Scientist: How does a binder grip a surface that mixes oily phenylalanines with charged side chains? The target is 6-carboxy-5,6,7,8-tetrahydropterin synthase from Nosocomiicoccus, and the binder is a nanobody, numbered sequentially.

Target: MFYNYEITKEFHFSASHQLDYLPEGHQCKRLHGHNYIVKVTLGSDELNDDGFVTDFGLLKPIKVFIDENLNHRHLNDVFDFKTTSENIAKFFYEKIKNELNMDNVVEVAVSETPKTSARYRELR

Starting binder: QVQLQESGGGLVQPGGSLRLSCAASGFTFKFYIMSWVRQAPGEGREWVSAIRTGSGTTYYADSVKGRFTIARDNVKNTLYLLMDSLKSDDTAVYYCARSKLGSPRIGKIDIWGQGTQVTVSS

A model of the two together, with the target as the first chain:
Amino acid sequence: MFYNYEITKEFHFSASHQLDYLPEGHQCKRLHGHNYIVKVTLGSDELNDDGFVTDFGLLKPIKVFIDENLNHRHLNDVFDFKTTSENIAKFFYEKIKNELNMDNVVEVAVSETPKTSARYRELR
Amino acid sequence: QVQLQESGGGLVQPGGSLRLSCAASGFTFKFYIMSWVRQAPGEGREWVSAIRTGSGTTYYADSVKGRFTIARDNVKNTLYLLMDSLKSDDTAVYYCARSKLGSPRIGKIDIWGQGTQVTVSS
């Protein structure tokens, strides 16, 4: 089921990581870095009185979290899970939905490159 | 809707054992380092134990080392604390806690449970 309106905000950070559990020879096993893009999509069937789905300012805690914990950091020191884009997308989705109490989050997408994306969403 | 719910506390004699459980919901349990923290009457909170998700590495405060065992079940989203050889000094409210990122052993906690009372008295 889809919302009538959706909006998206992008967040950016640069970080290193390595996927130590991968087999020898896999390039992601080595220390490497990405310029991450996190896209948060929110939805609504109706607009508020000002004509918005929601105020993008409500996502400021996400920017603060990224700036304080992820940007210019080694993700293996920050997260205790396998730091794939898929897991990072689910992590952000749950933070927005359950910690920021934004039930209207539709999807979080995480990109390690401009050409690839991993997305997490739950059924409405 | 993020919740941690402890159970298994109670009254026990010195030298006895208890098993605490903590059911987690509203987040991906296996993403987080989990901790037990306790608070004795009239005192500050004391970190007790933590467990990492990936390696399963465990950490214990010196006061409980050798007597307490922390464990997790990432399928059932449950954290455990097995307490053996209990002493009167172990009397406290025990809290299940989700560690803030990068904090396997210290009291940087972002989500707390409601606590379960453990009382050790003869």
């Amino acid at each position: 089921m889809f919302y009538n309106y959706e909006i998206t905000k992008e967040f950016h950070f640069s970080a290193s990581h390595q996927l130590d559990y991968l087999p020898e020879g896999h390039q992601c096993k080595r220390l490497h870095g990405h310029n991450y893009i996190v896209k948060v999509t929110l939805g609504s069937d109706e607009l508020n009185d000002d004509g918005f789905v929601t105020d993008f300012g409500l996502l400021k805690p996400i920017k603060v979290f990224i700036d304080e914990n992820l940007n210019h950091r080694h993700l293996n020191d920050v997260f205790d899970f396998k730091t794939t884009s898929e897991n990072i997308a689910k992590f952000f989705y749950e933070k927005i939905k359950n910690e920021l109490n934004m039930d209207n989050v539709v999807e979080v997408a995480v990109s390690e490159t401009p050409k690839t994306s991993a997305r997490y969403r739950e059924l409405r | 809707q993020v919740q941690l719910q402890e159970s298994g506390g109670g009254l026990v004699q010195p030298g006895g054992s208890l098993r605490l459980s903590c059911a987690a919901s509203g987040f991906t349990f296996k993403f987080y380092i989990m901790s037990w923290v306790r608070q004795a009457p009239g005192e500050g909170r004391e970190w007790v134990s933590a467990i990492r998700t990936g390696s399963g590495t465990t950490y214990y405060a010196d006061s409980v080392k050798g007597r307490f065992t922390i464990a997790r079940d990432n399928v059932k989203n449950t954290l455990y604390l097995l307490m053996d050889s209990l002493k009167s000094d172990d009397t406290a409210v025990y809290y299940c806690a989700r560690s803030k990122l990068g904090s396997p052993r210290i009291g940087k906690i972002d989500i707390w449970g409601q606590g379960t009372q453990v009382t050790v008295s003869s």

Colleague: It has to cover the rings while leaving the charges water or polar partners. None of these binders has been made or assayed; structures and outcomes alike are computed. Each design mutates the incumbent, the best binder so far.

Scientist: Would serine in place of Thr28 and alanine in place of Gly102 make the binder better?

Colleague: Probably not; it looks far worse. In CDR1, Thr28 hydrogen-bonds to target Lys90 and Glu94, while Gly102 in CDR3 bonds backbone to backbone with target Val78. The mutant has no reliable pose, so its contacts cannot explain the loss.

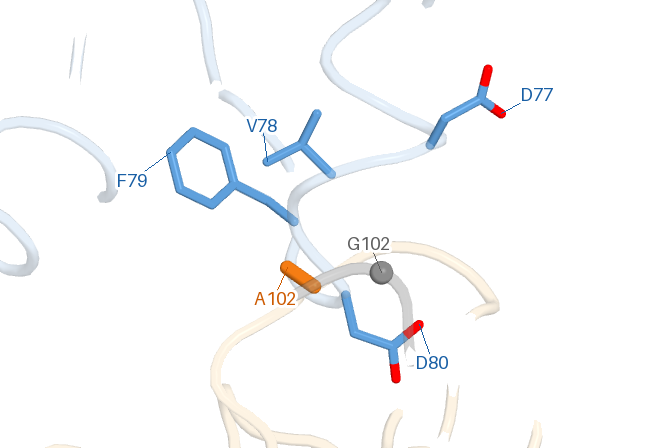
Alanine (orange) in place of Gly102 (gray), overlaid on the incumbent's pose beside target Val78, Phe79 and Asp80 (blue). Throughout, dashed lines are the polar contacts of just the one model drawn; the text follows the consensus of the predictions, so the two can differ.

Scientist: Say we put glycine in place of Ile33, serine in place of Gly54 and phenylalanine in place of Leu101. Gain, loss or no real change?

Colleague: A predicted loss. Ile33 rests against target Asp80, which Gly54 in CDR2 grazes, and Leu101 in CDR3 meets target Phe65, Phe79 and Phe91. Disturbed packing may be responsible, but the new placement is uncertain.

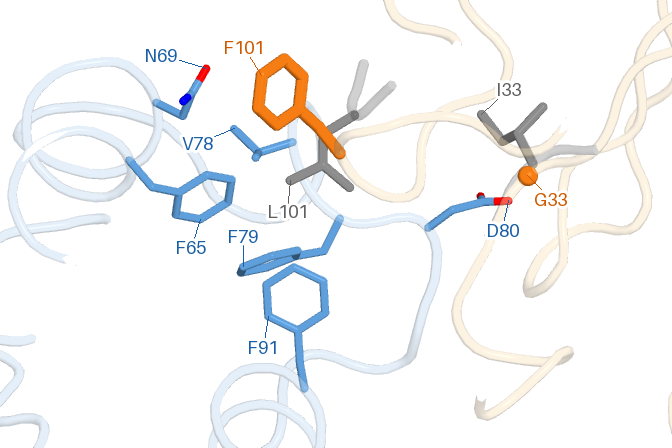
Phenylalanine in place of Leu101 and glycine in place of Ile33, with target Phe65, Phe79, Asp80 and Phe91.

Scientist: What do methionine in place of Tyr32, tyrosine in place of Gly54 and tryptophan in place of Leu101 do to affinity?

Colleague: They sharply reduce predicted affinity. Tyr32 and Leu101 both lean on target Phe91, so two of that ring's neighbours change shape together. No convincing complex emerges, and no single mutation can be blamed.

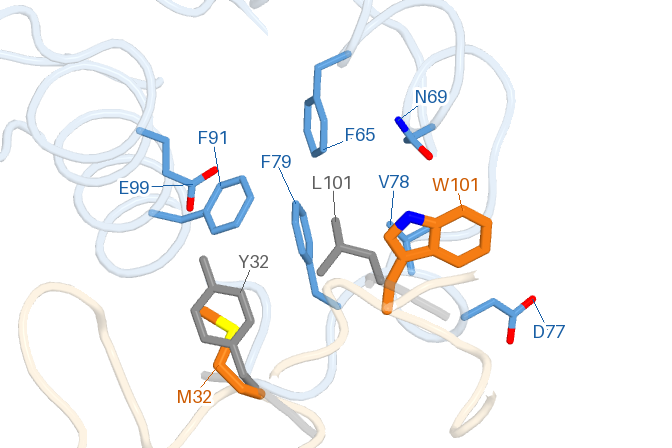
Tryptophan in place of Leu101 and methionine in place of Tyr32, overlaid on the incumbent's pose near target Phe65, Phe79 and Phe91.

Scientist: Would aspartate in place of Lys30 and serine in place of Gly54 help?

Colleague: Probably, yes, and this becomes the incumbent. Position 30 in CDR1 has no stable contact either way, and Ser54 still only grazes target Asp80. Leu101 picks up target Asn69, while Gln1 leaves target Asn98 and Thr53 leaves target Asp80. These contacts do not account for the gain.

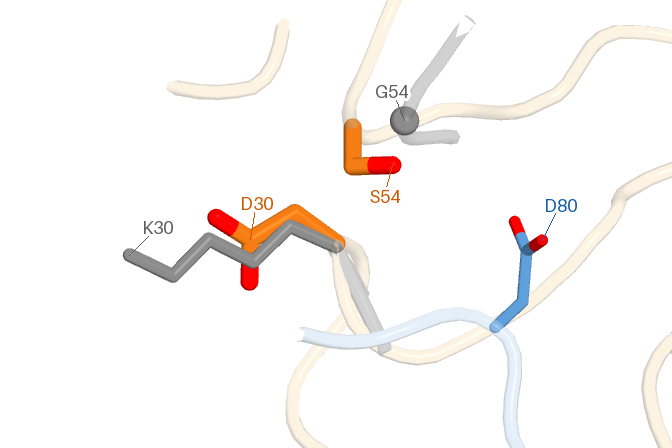
Serine in place of Gly54 and aspartate in place of Lys30, with target Asp80.

Scientist: Say we put serine in place of Asp30 and tyrosine in place of Leu101. Gain, loss or neither?

Colleague: No real change is predicted, so the incumbent stays. Position 30 still lacks a partner. Leu101 here touches target Phe65, Asn69 and Val78; tyrosine keeps only Asn69 but hydrogen-bonds to it, perhaps an even trade.

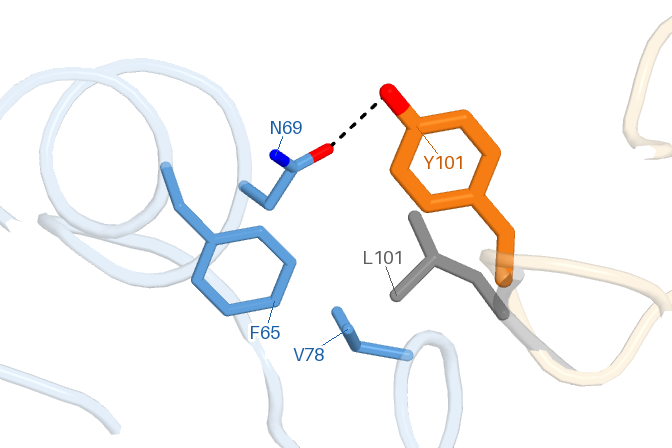
Tyrosine in place of Leu101, with target Phe65, Asn69 and Val78.

Scientist: What do leucine in place of Phe31 and glycine in place of Ile33 do to affinity?

Colleague: Computed affinity falls steeply. Phe31 in CDR1 nestles among target Phe81, Asn87, Lys90 and Phe91, and Ile33 lies against target Asp80. Shrinking both plausibly removes useful packing, though the mutant's pose is too doubtful to confirm that.

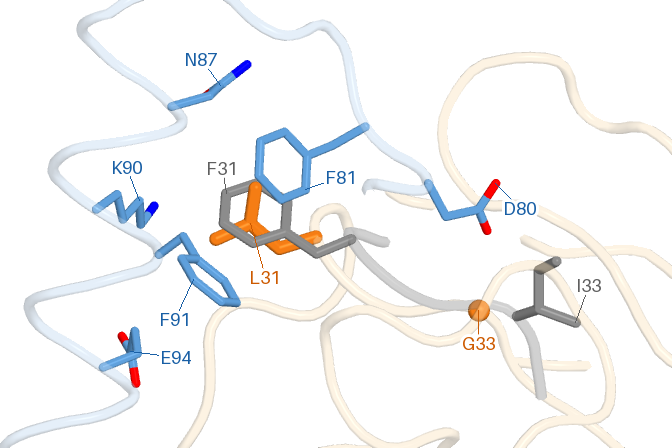
Leucine in place of Phe31 and glycine in place of Ile33, with target Asp80, Phe81 and Phe91.

Scientist: Would serine in place of Thr28, serine in place of Thr53 and alanine in place of Gly102 improve it?

Colleague: Probably, yes; all three are carried forward. Ser28 holds target Glu94 but drops the bond to Lys90. Ala102 keeps its backbone bond and adds packing against target Val78, Phe79 and Asp80. In CDR2, Ser53 and Ser54 both gain hydrogen bonds to that aspartate. Two of these mutations fare badly in the starting binder, so their effect appears to depend on positions 30, 53 or 54.

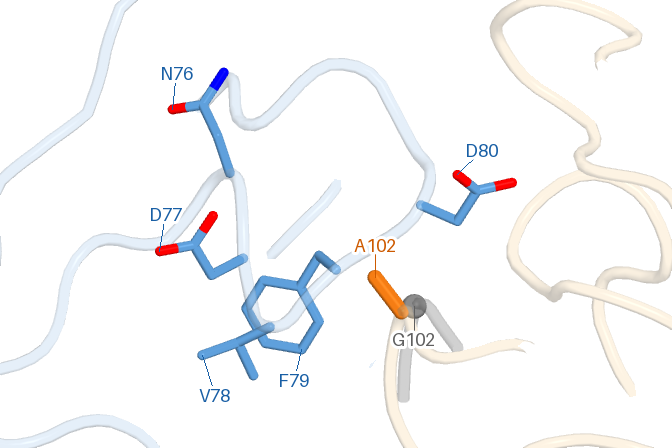
Alanine in place of Gly102, with target Val78, Phe79 and Asp80.

Scientist: Suppose we put methionine in place of Phe27 and proline in place of Arg98. Gain, loss or neither?

Colleague: A large predicted loss. Phe27 in CDR1 only brushes target Glu94, but Arg98 in CDR3 forms a salt bridge with target Glu99. Proline removes that charge and constrains the backbone, and either mutation might distort its loop. No dependable pose remains.

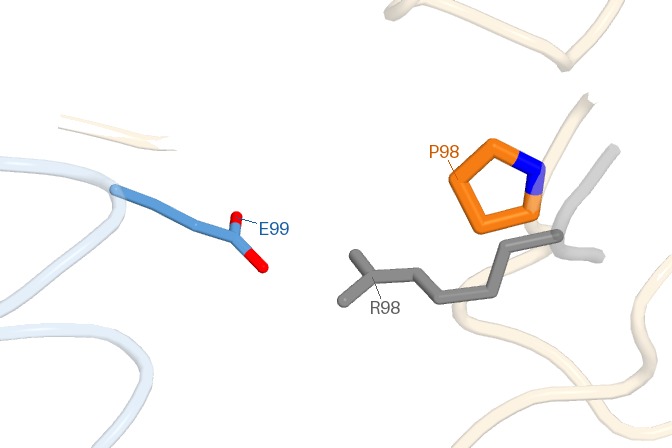
Proline in place of Arg98, with target Glu99.

Scientist: What do methionine in place of Phe31 and arginine in place of Ala102 do to affinity?

Colleague: They are expected to reduce it greatly. Methionine keeps the ring's neighbours, but Arg102 brings positive charge close to target Arg73. The binder shifts, and despite some new contacts, Ser54 loses its hydrogen bonds to target Asp80 and Ser28 its backbone bond to target Glu94. Repulsion and lost aromatic packing could both contribute.

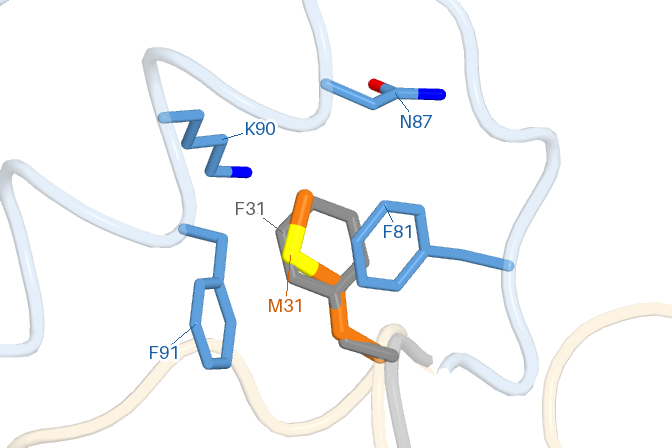
Methionine in place of Phe31, with target Phe81, Asn87, Lys90 and Phe91.

Scientist: Would asparagine in place of Ser28 and tyrosine in place of Ser54 make it better?

Colleague: Probably not; it looks much worse. Asn28 merely skims target Lys90 and Glu94, and Tyr54 leaves target Asp80 for target Tyr21 and Lys82. The new packing seems a poor substitute for hydrogen bonds to both carboxylates.

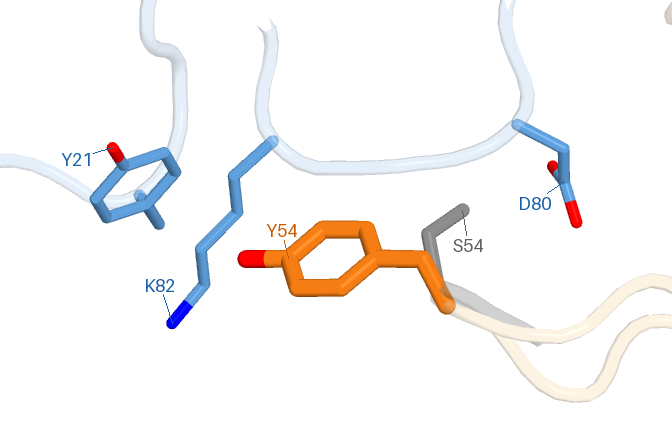
Tyrosine in place of Ser54, with target Tyr21, Asp80 and Lys82.

Scientist: Say we put asparagine in place of Tyr32 and histidine in place of Lys100. Gain, loss or no change?

Colleague: A heavy loss is predicted. Asn32 gives up the tyrosine's contact with target Phe91. In CDR3, Lys100 hardly reaches target Phe65 and Asn69, whereas histidine meets target Phe91 and hydrogen-bonds to target Glu99. Those additions apparently do not compensate.

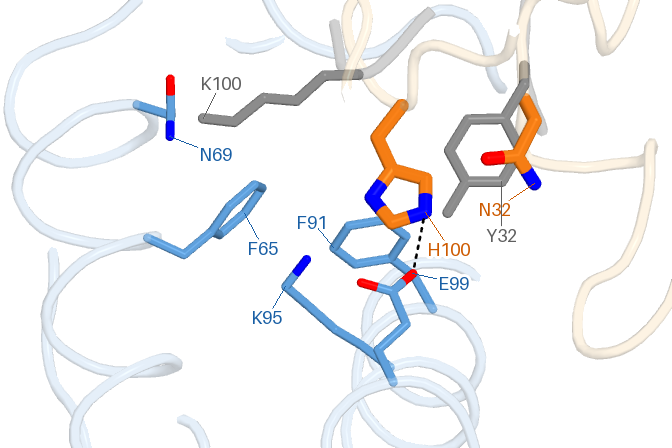
Histidine in place of Lys100 and asparagine in place of Tyr32, with target Phe91 and Glu99.

Scientist: How do tryptophan in place of Tyr32 and leucine in place of Ala102 affect affinity?

Colleague: They lower modelled affinity. Trp32 still lies against target Phe91. Leu102 keeps the backbone bond to target Val78 but exchanges target Phe79 for Asp77. The extra bulk may fit less well at either position.

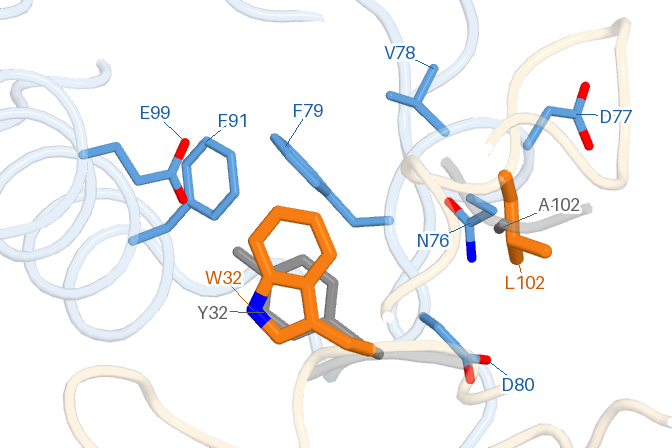
Leucine in place of Ala102 and tryptophan in place of Tyr32, with target Asp77, Val78, Phe79 and Phe91.

Scientist: Would tryptophan in place of Phe31 and glutamine in place of Lys100 help?

Colleague: Probably not; it looks worse. Trp31 retains the same partners and Gln100 rests on target Phe65, but Ile33 and Ser54 lose their packing against target Asp80. One mutation or both may nudge the neighbouring loops.

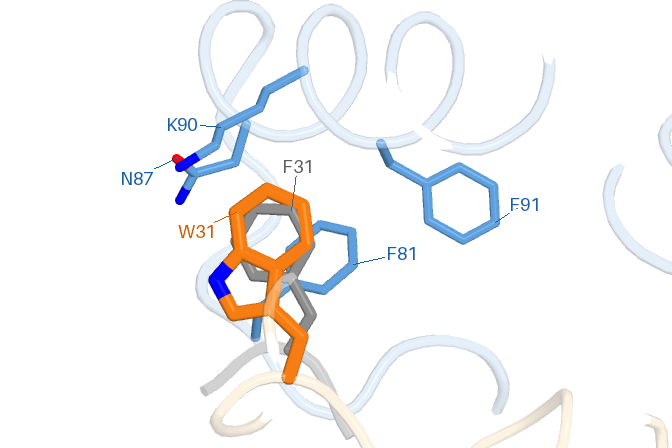
Tryptophan in place of Phe31, with target Phe81, Asn87, Lys90 and Phe91.

Scientist: Suppose we put threonine in place of both Ser28 and Ser53. Gain, loss or neither?

Colleague: A large computed loss. The serines bond to target Glu94 and Asp80 respectively, and with threonines the binder cannot be placed reliably. Yet both threonines are tolerated alongside Gly102. Both designs pairing Thr53 with Ala102 fare very badly, suggesting that these residues are incompatible around target Asp80.

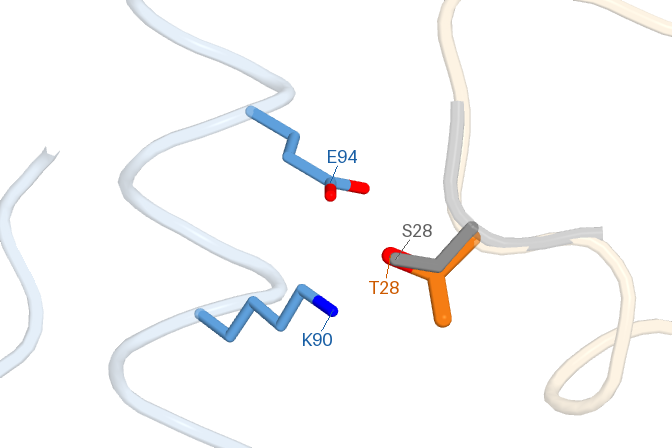
Threonine in place of Ser28, overlaid on the incumbent's pose beside target Lys90 and Glu94.

Scientist: What do arginine in place of Phe27 and phenylalanine in place of Leu101 do to affinity?

Colleague: Predicted affinity drops sharply. In the incumbent, Phe27 grazes target Glu94 and Leu101 touches target Asn69. Phe27 might support CDR1 from within, but without a trustworthy new pose the cause stays open.

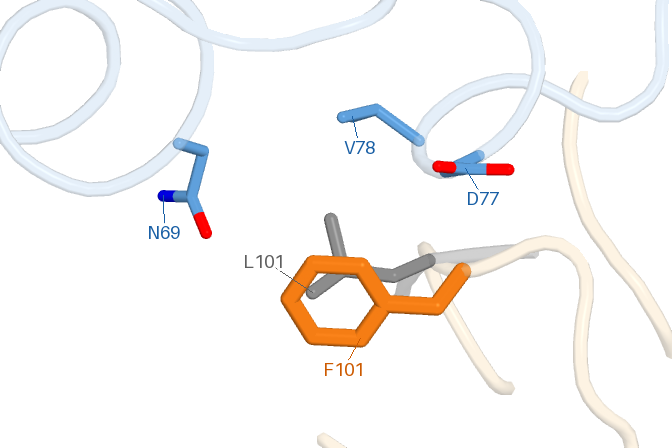
Phenylalanine in place of Leu101, overlaid on the incumbent's pose near target Asn69, Asp77 and Val78.

Scientist: Would isoleucine in place of Pro104 and aspartate in place of Gly107 make it better?

Colleague: Probably, yes, and both are kept. Neither CDR3 position holds a lasting contact with the target, before or after. Replacing proline and glycine could alter the loop's preferred shape, but that is conjecture.

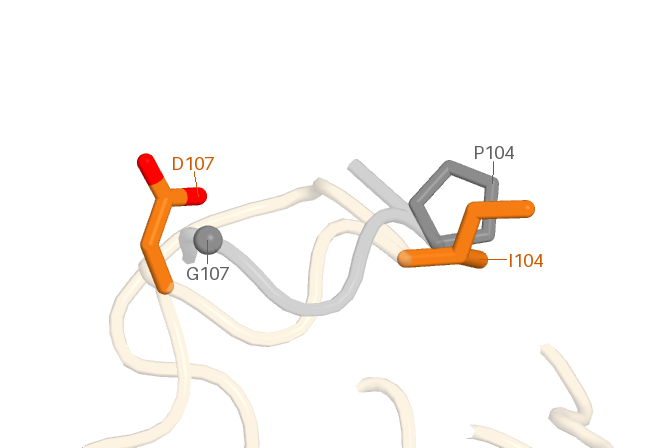
Isoleucine in place of Pro104 and aspartate in place of Gly107, with no target residue close enough to draw.

Scientist: Which design is best overall?

Colleague: That one, which is predicted to be far better than the start. It carries Ser28, Asp30, Ser53, Ser54, Ala102, Ile104 and Asp107, and its interface is modelled with confidence.

Final binder: QVQLQESGGGLVQPGGSLRLSCAASGFSFDFYIMSWVRQAPGEGREWVSAIRSSSGTTYYADSVKGRFTIARDNVKNTLYLLMDSLKSDDTAVYYCARSKLASIRIDKIDIWGQGTQVTVSS

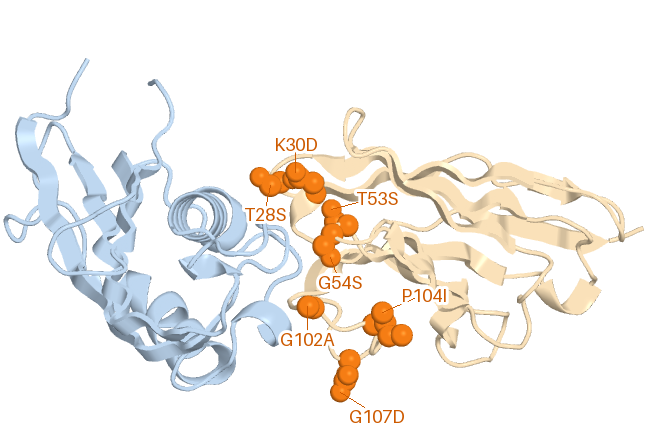
The final complex, with the target pale blue, the binder pale orange and side chains that differ from the start as orange spheres.

Scientist: So what does this target want from a binder?

Colleague: The predictions favor moderately sized aromatic rings, Phe31 and Tyr32, against target Phe91, and partners for the surrounding carboxylates. Ser28 bonds to target Glu94, and to Lys90 as well in the final complex. Arg98 pairs with target Glu99, although binder Asp110 puts a like charge nearby. Ile33, Arg52, Ser53 and Ser54 enclose target Asp80 with packing, a salt bridge and hydrogen bonds. Position 102 suits a small alanine bonded to the backbone of target Val78, apparently in company with Ser53, and leucine suffices at 101.

They disfavor bulk at 54 or 102, positive charge near target Arg73, and replacing the CDR1 rings or Arg98. Since the mutations come in groups, each preference is an inference, best judged together with its neighbours.